# Stepwise edits to a minibinder against AmpE

The target was AmpE, a beta-lactamase regulator from Enterobacterales, and the sequence used may cover only one domain. The binding site was a largely nonpolar helical surface with a short adjoining loop.

Target sequence: MENRSDNVTESDDLPLRLLRQTLASWRFILLFIAPPMAWTLLTVAPGPARALIALWCGAAGFGCWRLWLDARYFALIDEQNNRRAGEALAEIWQREQLASLSLTQRQQGALRQLRRTMYATAALWLTWLAMLWLS

Starting binder, 88 residues: SERLHVYHAAIVYTTVVADVVVIDARRLGLSDDAIEEAEAVARTAQTTVVDAVLSPDATEESVVRTATETIRALLEYRRELRRRRRRQ

The two are predicted to dock like this:
Amino acid sequence: MENRSDNVTESDDLPLRLLRQTLASWRFILLFIAPPMAWTLLTVAPGPARALIALWCGAAGFGCWRLWLDARYFALIDEQNNRRAGEALAEIWQREQLASLSLTQRQQGALRQLRRTMYATAALWLTWLAMLWLS
Amino acid sequence: SERLHVYHAAIVYTTVVADVVVIDARRLGLSDDAIEEAEAVARTAQTTVVDAVLSPDATEESVVRTATETIRALLEYRRELRRRRRRQ
């Protein structure tokens, strides 16, 4: 009876698998920031408006890179190896704080980064639509 | 996938620097011809980096090299614009 471990493991792993799939949405965010950037490059003369759009694209793109990185990290990290993974990450990134984080704290940090990335994407679209409205 | 992030950064950074060059040209009060020249330089810089990214032979190294060289050329052009203003 306790050999239904694949069902229990599947249930126990589900929140982590959902998190990784949610972070993988960085691919759609990159697609979503492309139209404002492309439109601006094709139709707007070089100047401050293009620079602002490019800066929002840069912020969202950096966030996408972080989401990609976090998603790959969560494919490797679980409760059993969290301390060892944290120690390795602290060495790699030269940030001692990474060594002491619980798995839940790492997950919350990744979700905060997702929110920041979505805010930058929203700011990009609002800026672009404002430009279209005022033109 | 990590190539996408490098390519995106190359395009964005080049675009920002190119636009700053044009902003500076306008702030310096240069002639309309000089401003049009700066805009053409900015568009050429962006096209150069975009073409490097879209090349079938694109690698992270080649795109970074092209973007770095392009940005260096933009910054040298910016210094030239400042020299022109000082001479007027």
């Amino acid at each position: 009876m306790e050999n239904r471990s694949d069902n229990v493991t599947e249930s126990d792993d589900l929140p982590l698998r959902l998190l990784r799939q949610t972070l993988a949405s960085w691919r759609f965010i990159l697609l979503f920031i492309a139209p404002p950037m492309a439109w601006t490059l094709l139709t707007v003369a070089p100047g401050p408006a293009r620079a602002l759009i490019a800066l929002w694209c840069g912020a969202a793109g950096f966030g996408c890179w972080r989401l990609w990185l976090d998603a790959r990290y969560f494919a490797l990290i679980d409760e059993q190896n969290n301390r060892r993974a944290g120690e390795a990450l602290a060495e790699i990134w030269q940030r001692e704080q990474l060594a002491s984080l619980s798995l839940t704290q790492r997950q919350q940090g990744a979700l905060r980064q997702l929110r920041r990335t979505m805010y930058a994407t929203a700011a990009l679209w609002l800026t672009w639509l404002a430009m279209l409205w005022l033109s | 996938s990590e190539r996408l992030h490098v390519y995106h950064a190359a395009i964005v950074y080049t675009t920002v620097v190119a636009d700053v060059v044009v902003i500076d040209a306008r702030r310096l009060g240069l002639s309309d011809d000089a401003i049009e020249e700066a805009e053409a330089v900015a568009r050429t810089a962006q096209t150069t980096v975009v073409d490097a990214v879209l090349s079938p032979d694109a690698t992270e190294e080649s795109v970074v090299r092209t973007a770095t060289e392009t940005i260096r050329a933009l910054l040298e052009y910016r210094r030239e614009l400042r020299r022109r203003r000082r001479r007027q």

The binder's first helix lay along the site. Its early turns met target W26, C64, W65 and W68, its middle crossed target A54 to G61, and its later turns reached target R50 and the loop at P46 and G47. The second helix touched target L41 and P46.

All structures and binding changes described here were computed, and none was observed experimentally. Each step applied one or two edits to the working design, the best binder up to that point, and was judged against it. Edited positions always belong to the binder.

## Step 1: D19E and Q46K

D19, in the first helix, formed a salt bridge with target R50, hydrogen-bonded to the backbone of target G47 and A51, and touched target P46. Q46, in the second helix, rested against target L41. Predicted affinity for D19E with Q46K declined from that of the working design, and the variant had no reliable placement on the target. Glutamate may have been too long for the backbone bonds, or lysine may have been repelled by R50.

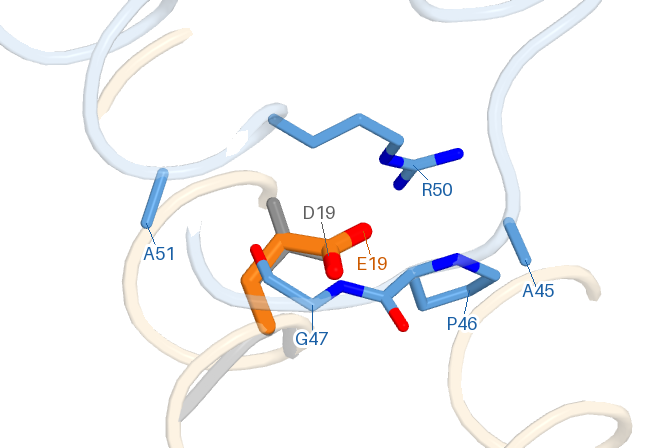
D19E overlaid on the earlier pose near target G47, R50 and A51, with the old side chain in gray, the new one in orange and target residues in blue. Dashes in these pictures mark polar contacts in a single prediction; some don't hold up in repeat predictions, and the text doesn't count them.

## Step 2: H5F and D19P

H5, early in the first helix, lay against target W26, C64, W65 and W68, while D19 made the polar contacts around target R50. Following H5F and D19P, predicted binding was reduced, and the arrangement of the complex became uncertain. Proline cannot form a salt bridge and tends to distort helices, which made it a plausible cause, although neither edit was tested alone.

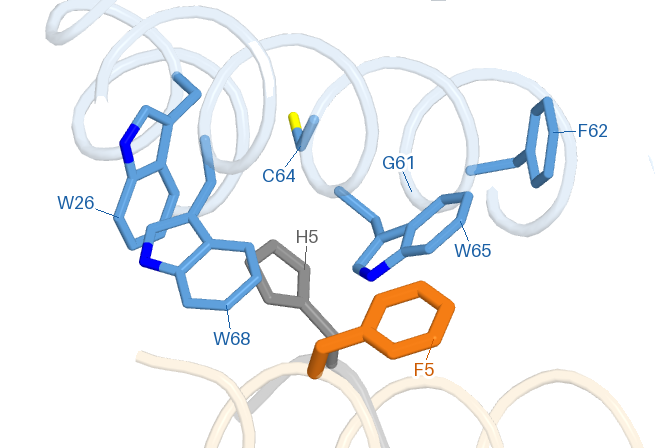
H5F overlaid on the earlier pose beside target W26, C64, W65 and W68.

## Step 3: H8S and V16S

H8 hydrogen-bonded to the backbone of target C57 and lay against C57 and G61. Two helical turns along, V16 touched target A54 and L55. With H8S and V16S, the binder was predicted to rank below the working design, and no dependable binding position emerged. Serine was probably too small and polar to cover one or both of these patches.

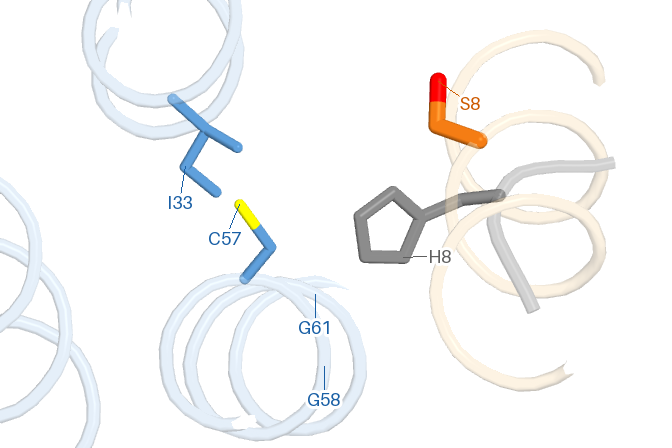
H8S near target C57, G58 and G61.

## Step 4: H8I and D19Q

Both H8 and D19 bonded to the target backbone, H8 at C57 and D19 at G47 and A51. Were the binder to take on H8I and D19Q, the expected result would be a loss of binding. The variant could not be placed with confidence. Isoleucine has no side-chain hydrogen-bonding group and glutamine has no charge to pair with target R50, so either edit could have removed an anchor.

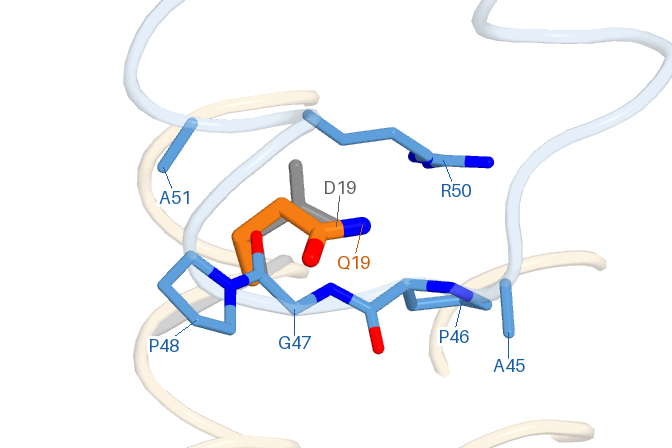
D19Q overlaid on the earlier pose near target G47, R50 and A51.

## Step 5: V12F

V12, in the middle of the first helix, sat against target G58. The affinity prediction for V12F showed a decline from the working design, with no settled geometry for the complex. A glycine lets a neighboring helix approach closely, and the phenyl ring probably needed more room than this close fit allowed.

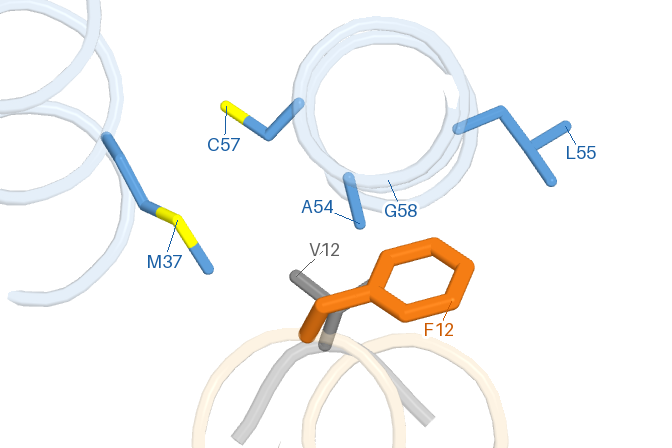
V12F beside target A54, C57 and G58.

## Step 6: R26A

Binder R26, toward the end of the first helix, had no persistent contact with the target. Following R26A, predicted binding was essentially unaltered. Alanine made no lasting contact either, consistent with a position outside the interface. The edit was not kept.

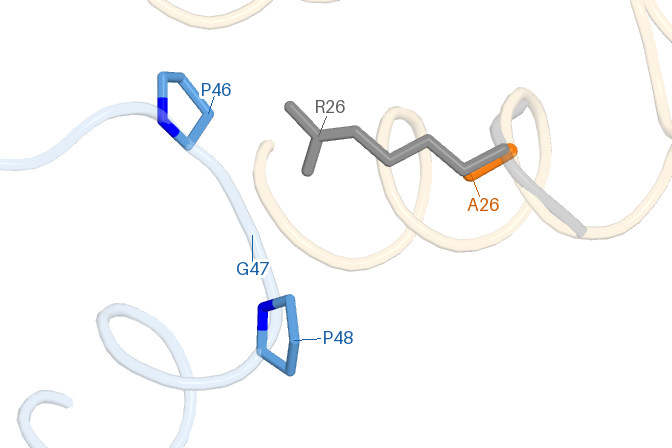
R26A with the target loop residues P46, G47 and P48.

## Step 7: V12T and R43E

V12 touched target G58, and R43, in the second helix, lay against target P46. With V12T and R43E, the binder was expected to rank below the working design, and its position on the target was unresolved. Threonine resembles valine in shape but may have brought a hydroxyl into a nonpolar contact. Alternatively, the shorter glutamate may have covered P46 less well.

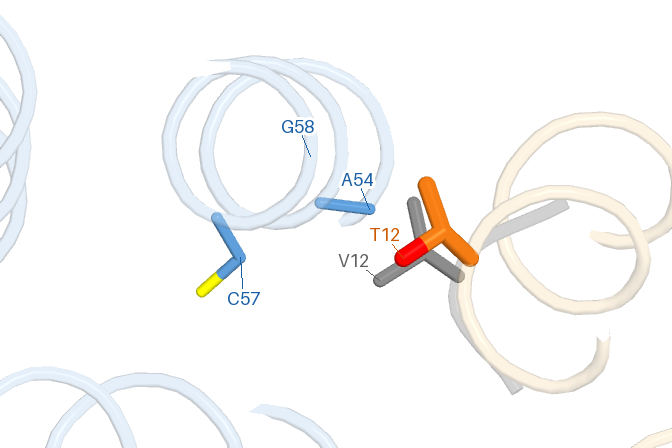
V12T overlaid on the earlier pose near target A54, C57 and G58.

## Step 8: I11K

I11, in the first helix, only grazed target M37. Were the binder to take on I11K, the predicted result would be weaker binding. No trustworthy model of the complex was obtained. So light a contact did not explain the loss, though a charge may have been poorly tolerated beside this nonpolar surface.

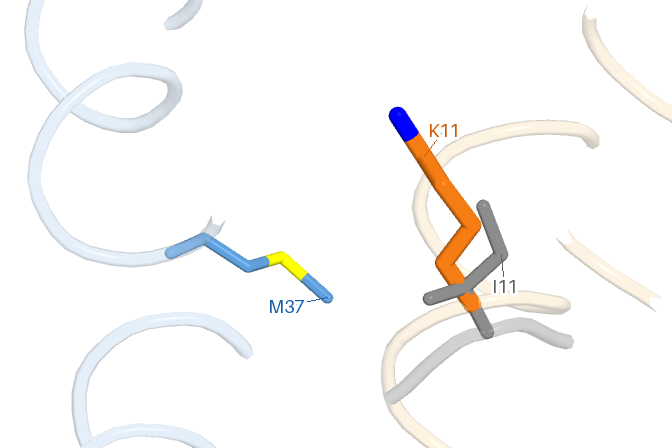
I11K beside target M37.

## Step 9: V16L and R26M

V16 touched target A54 and L55, whereas binder R26 made no steady contact. Computed affinity for V16L with R26M improved on the working design, and both edits were carried forward.

L16 kept both contacts and also reached target A51. M26 stayed clear of the target, and binder V12 lost its contact with target G58. Leucine is longer than valine and better suited to a helix, so it may have filled the shallow patch more completely. That made V16L the likelier contributor, although it was not isolated.

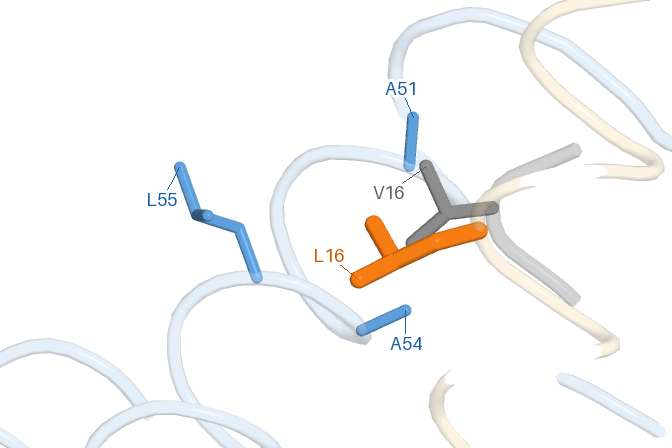
V16L against target A51, A54 and L55.

## Step 10: V12F

In the new working design, V12 rested against target C57. Following V12F, predicted binding was greatly reduced, and again no reliable placement was found. The repeat on a different background supported the inference that this position had little room for a ring.

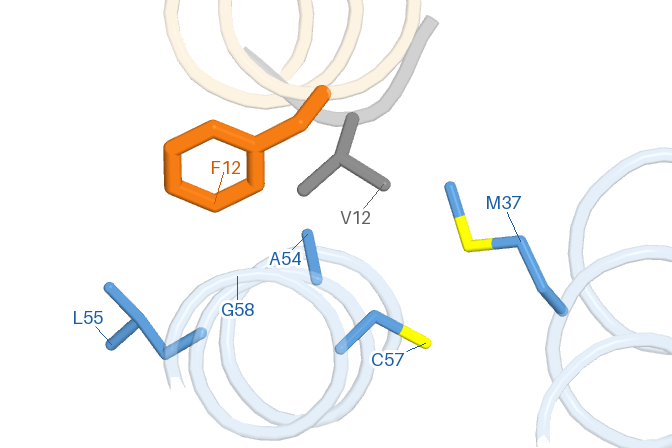
V12F near target A54, L55, C57 and G58.

## Step 11: Y13H and L16S

Y13, in the first helix, had no consistent target contact, while L16 covered target A51, A54 and L55. With Y13H and L16S, the binder was predicted to rank far below the working design, and the complex was poorly defined. As in step 3, serine at position 16 probably left the nonpolar patch uncovered, though an effect of Y13H could not be excluded.

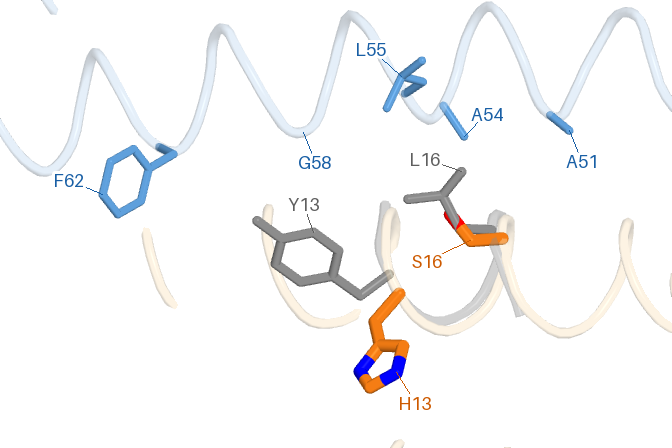
L16S and Y13H near target A51, A54, L55 and F62.

## Step 12: S1A and H5E

S1, at the binder's tip, brushed target W26 and W68, and H5 lay among target W26, C64, W65 and W68. Were the binder to take on S1A and H5E, the expected result would be a large loss of binding. The variant had no dependable bound position. Replacing a ring with a carboxylate among tryptophans seemed the more probable cause, but the edits were not separated.

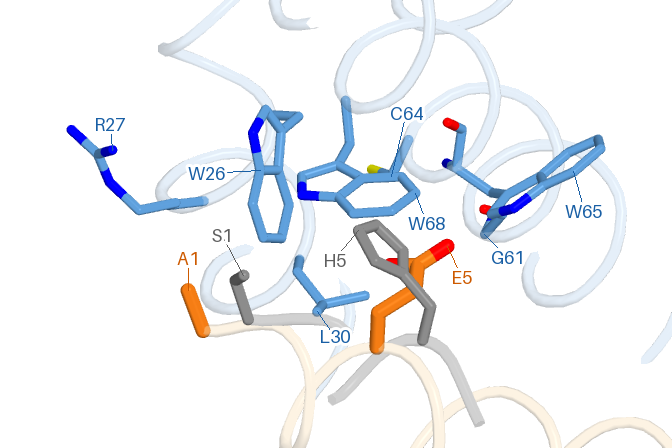
H5E and S1A near target W26, C64, W65 and W68.

## Step 13: Q46D

By this stage, binder Q46 formed a hydrogen bond with target R50. The affinity prediction for Q46D showed a large improvement over the working design, and the edit was carried forward.

D46 formed a salt bridge with R50, so the target arginine was now paired with carboxylates from both binder helices, D19 and D46. The gain belonged to this single edit and probably came from turning a neutral hydrogen bond into a charged one. It also fitted the suspicion from step 1 that lysine was unsuitable here.

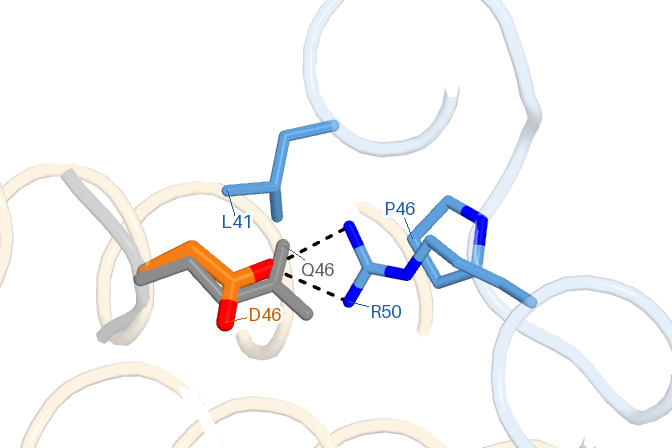
Q46D with target L41, P46 and R50.

## Step 14: E2D and V22F

These positions lay at opposite ends of the first helix, with E2 against target W68 and V22 against target P46. Following E2D and V22F, predicted binding was reduced.

D2 still touched W68, and F22 contacted both P46 and target G47, but binder D19 no longer fitted closely against G47. The ring may have crowded the loop where D19 was anchored, although E2D could also have contributed.

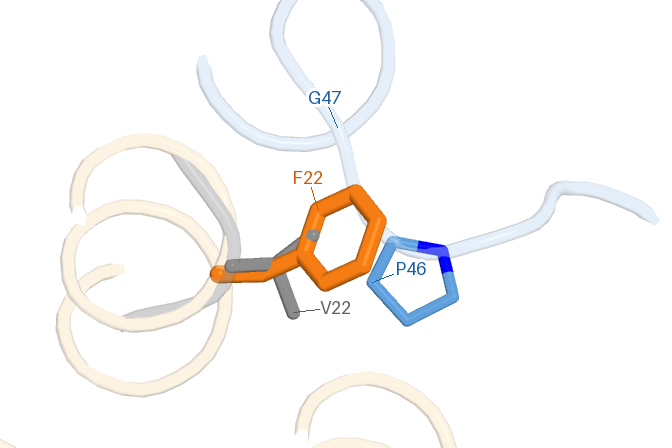
V22F beside target P46 and G47.

## Step 15: D19S

D19 held its salt bridge to target R50 and its hydrogen bonds to the backbone of target G47 and A51. With D19S, the binder was predicted to rank far below the working design.

S19 kept the bond to G47 and still touched A51, but the bond to A51 and the salt bridge disappeared. Binder T15 gained a hydrogen bond to R50 while losing target M37, and binder V12 lost target C57. Binder R43 now sat close to R50, bringing two positive charges together. Aspartate thus appeared to supply both a charge and a precise fit, which a neutral hydrogen bond could not replace.

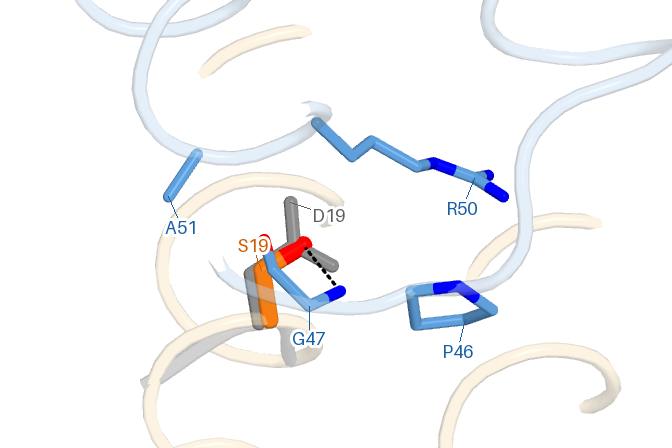
D19S near target G47, R50 and A51.

## Step 16: E2Q and H5F

E2 touched target W68, and H5 lay against target W26, C64, W65 and W68. Were the binder to take on E2Q and H5F, the predicted result would be an improvement in binding. Both edits were carried forward.

F5 kept the same partners as histidine, while Q2 had no lasting target contact. A more hydrophobic ring may have suited the tryptophans, or removing a nearby charge may have helped, and the credit could not be divided. Because H5F was tolerated here, D19P became the likelier source of the loss in step 2.

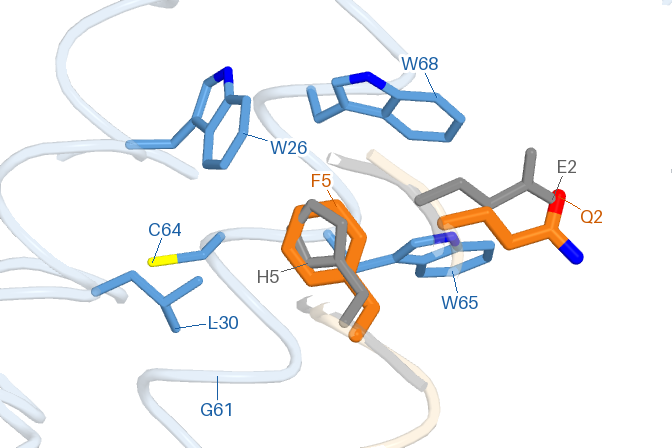
H5F and E2Q near target W26, C64, W65 and W68.

## Step 17: R43I

R43 lay against target P46 in the loop. Computed affinity for R43I declined from that of the working design. I43 still touched P46, but binder L16 lost its contact with target L55. The branched side chain may have shifted how the binder sat, although the local contacts gave no clear explanation.

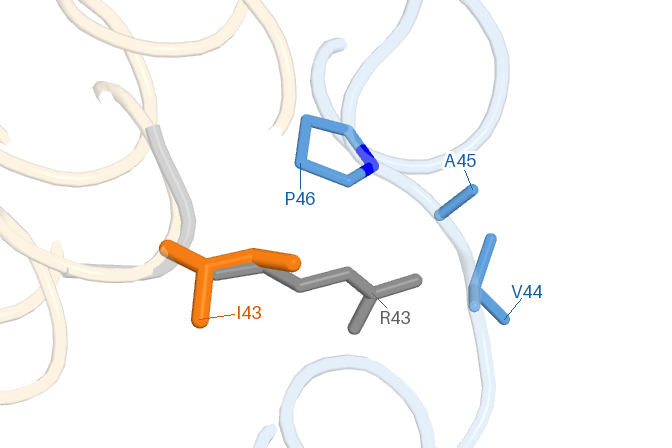
R43I beside target V44, A45 and P46.

## Step 18: D19E and A42I

D19 anchored the first helix at target G47, R50 and A51, and A42, in the second helix, sat against target P46. Following D19E and A42I, predicted binding was greatly reduced, and the binder could not be positioned reliably. Both edits enlarged side chains next to the target loop, so either could have crowded it. As in step 1, retaining a negative charge at position 19 did not protect the variant.

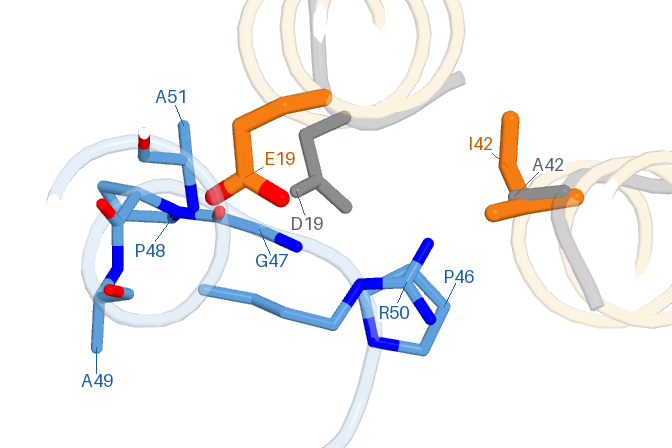
D19E and A42I overlaid on the earlier pose near target P46, G47, R50 and A51.

## Step 19: R43F

R43 remained in contact with target P46. With R43F, the binder was expected to rank far below the working design. F43 only skimmed P46, and binder V12 lost its contact with target C57. Together with step 17, this suggested that a long, flexible side chain fitted beside the loop better than a branched or aromatic one.

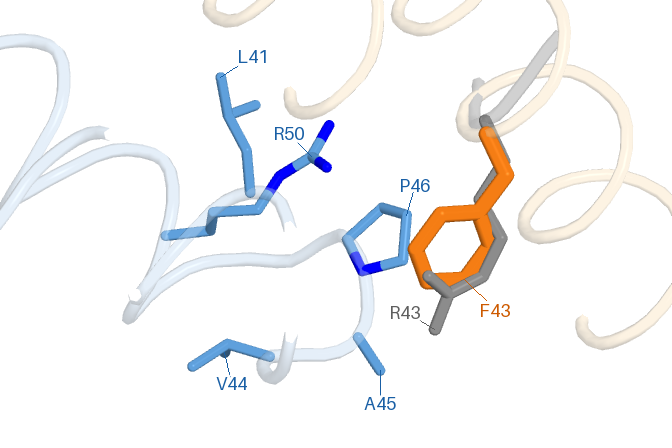
R43F near target L41, P46 and R50.

## The final design

The best design overall emerged at step 16 and carried E2Q, H5F, V16L, R26M and Q46D. It was predicted to bind far better than the starting design, and its interface was modelled with confidence.

Final sequence: SQRLFVYHAAIVYTTLVADVVVIDAMRLGLSDDAIEEAEAVARTADTTVVDAVLSPDATEESVVRTATETIRALLEYRRELRRRRRRQ

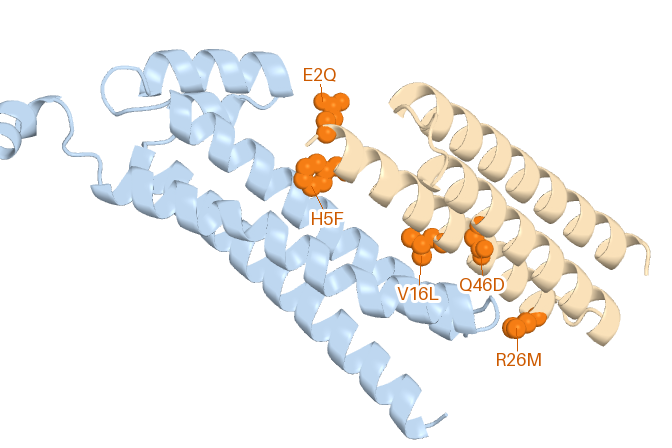
The final complex, with the target in pale blue, the binder in pale orange and the side chains that differ from the start as orange spheres.

## What the predictions favored for AmpE

The predictions favored two binder aspartates around target R50. D19 also bonded to the backbone of target G47 and A51, and every variant that replaced it had weaker predicted binding. D46, which also lay against target L41, gave the only gain traced to a single edit.

Along the first helix, they favored side chains matched to the available space. Phenylalanine suited position 5 among the target tryptophans and leucine suited position 16 over target A51, A54 and L55, although each arrived with a second edit. Histidine at 8 provided a backbone bond to target C57, and position 12 was best left as a compact valine. Binder L4 on target L30, T15 on target M37 and A54, and I23 on target G47 and P48 completed this face but were never varied. Around target P46, the original binder V22, A42 and R43 remained preferred, while position 26 made no steady contact.

The predictions argued against serine at 19, a phenyl ring at 12, lysine at 11, and isoleucine or phenylalanine at 43. Less certainly, because the evidence came from paired edits, they disfavored glutamate at 5, serine at 16, replacement of H8, lysine at 46 and added bulk at 22 or 42.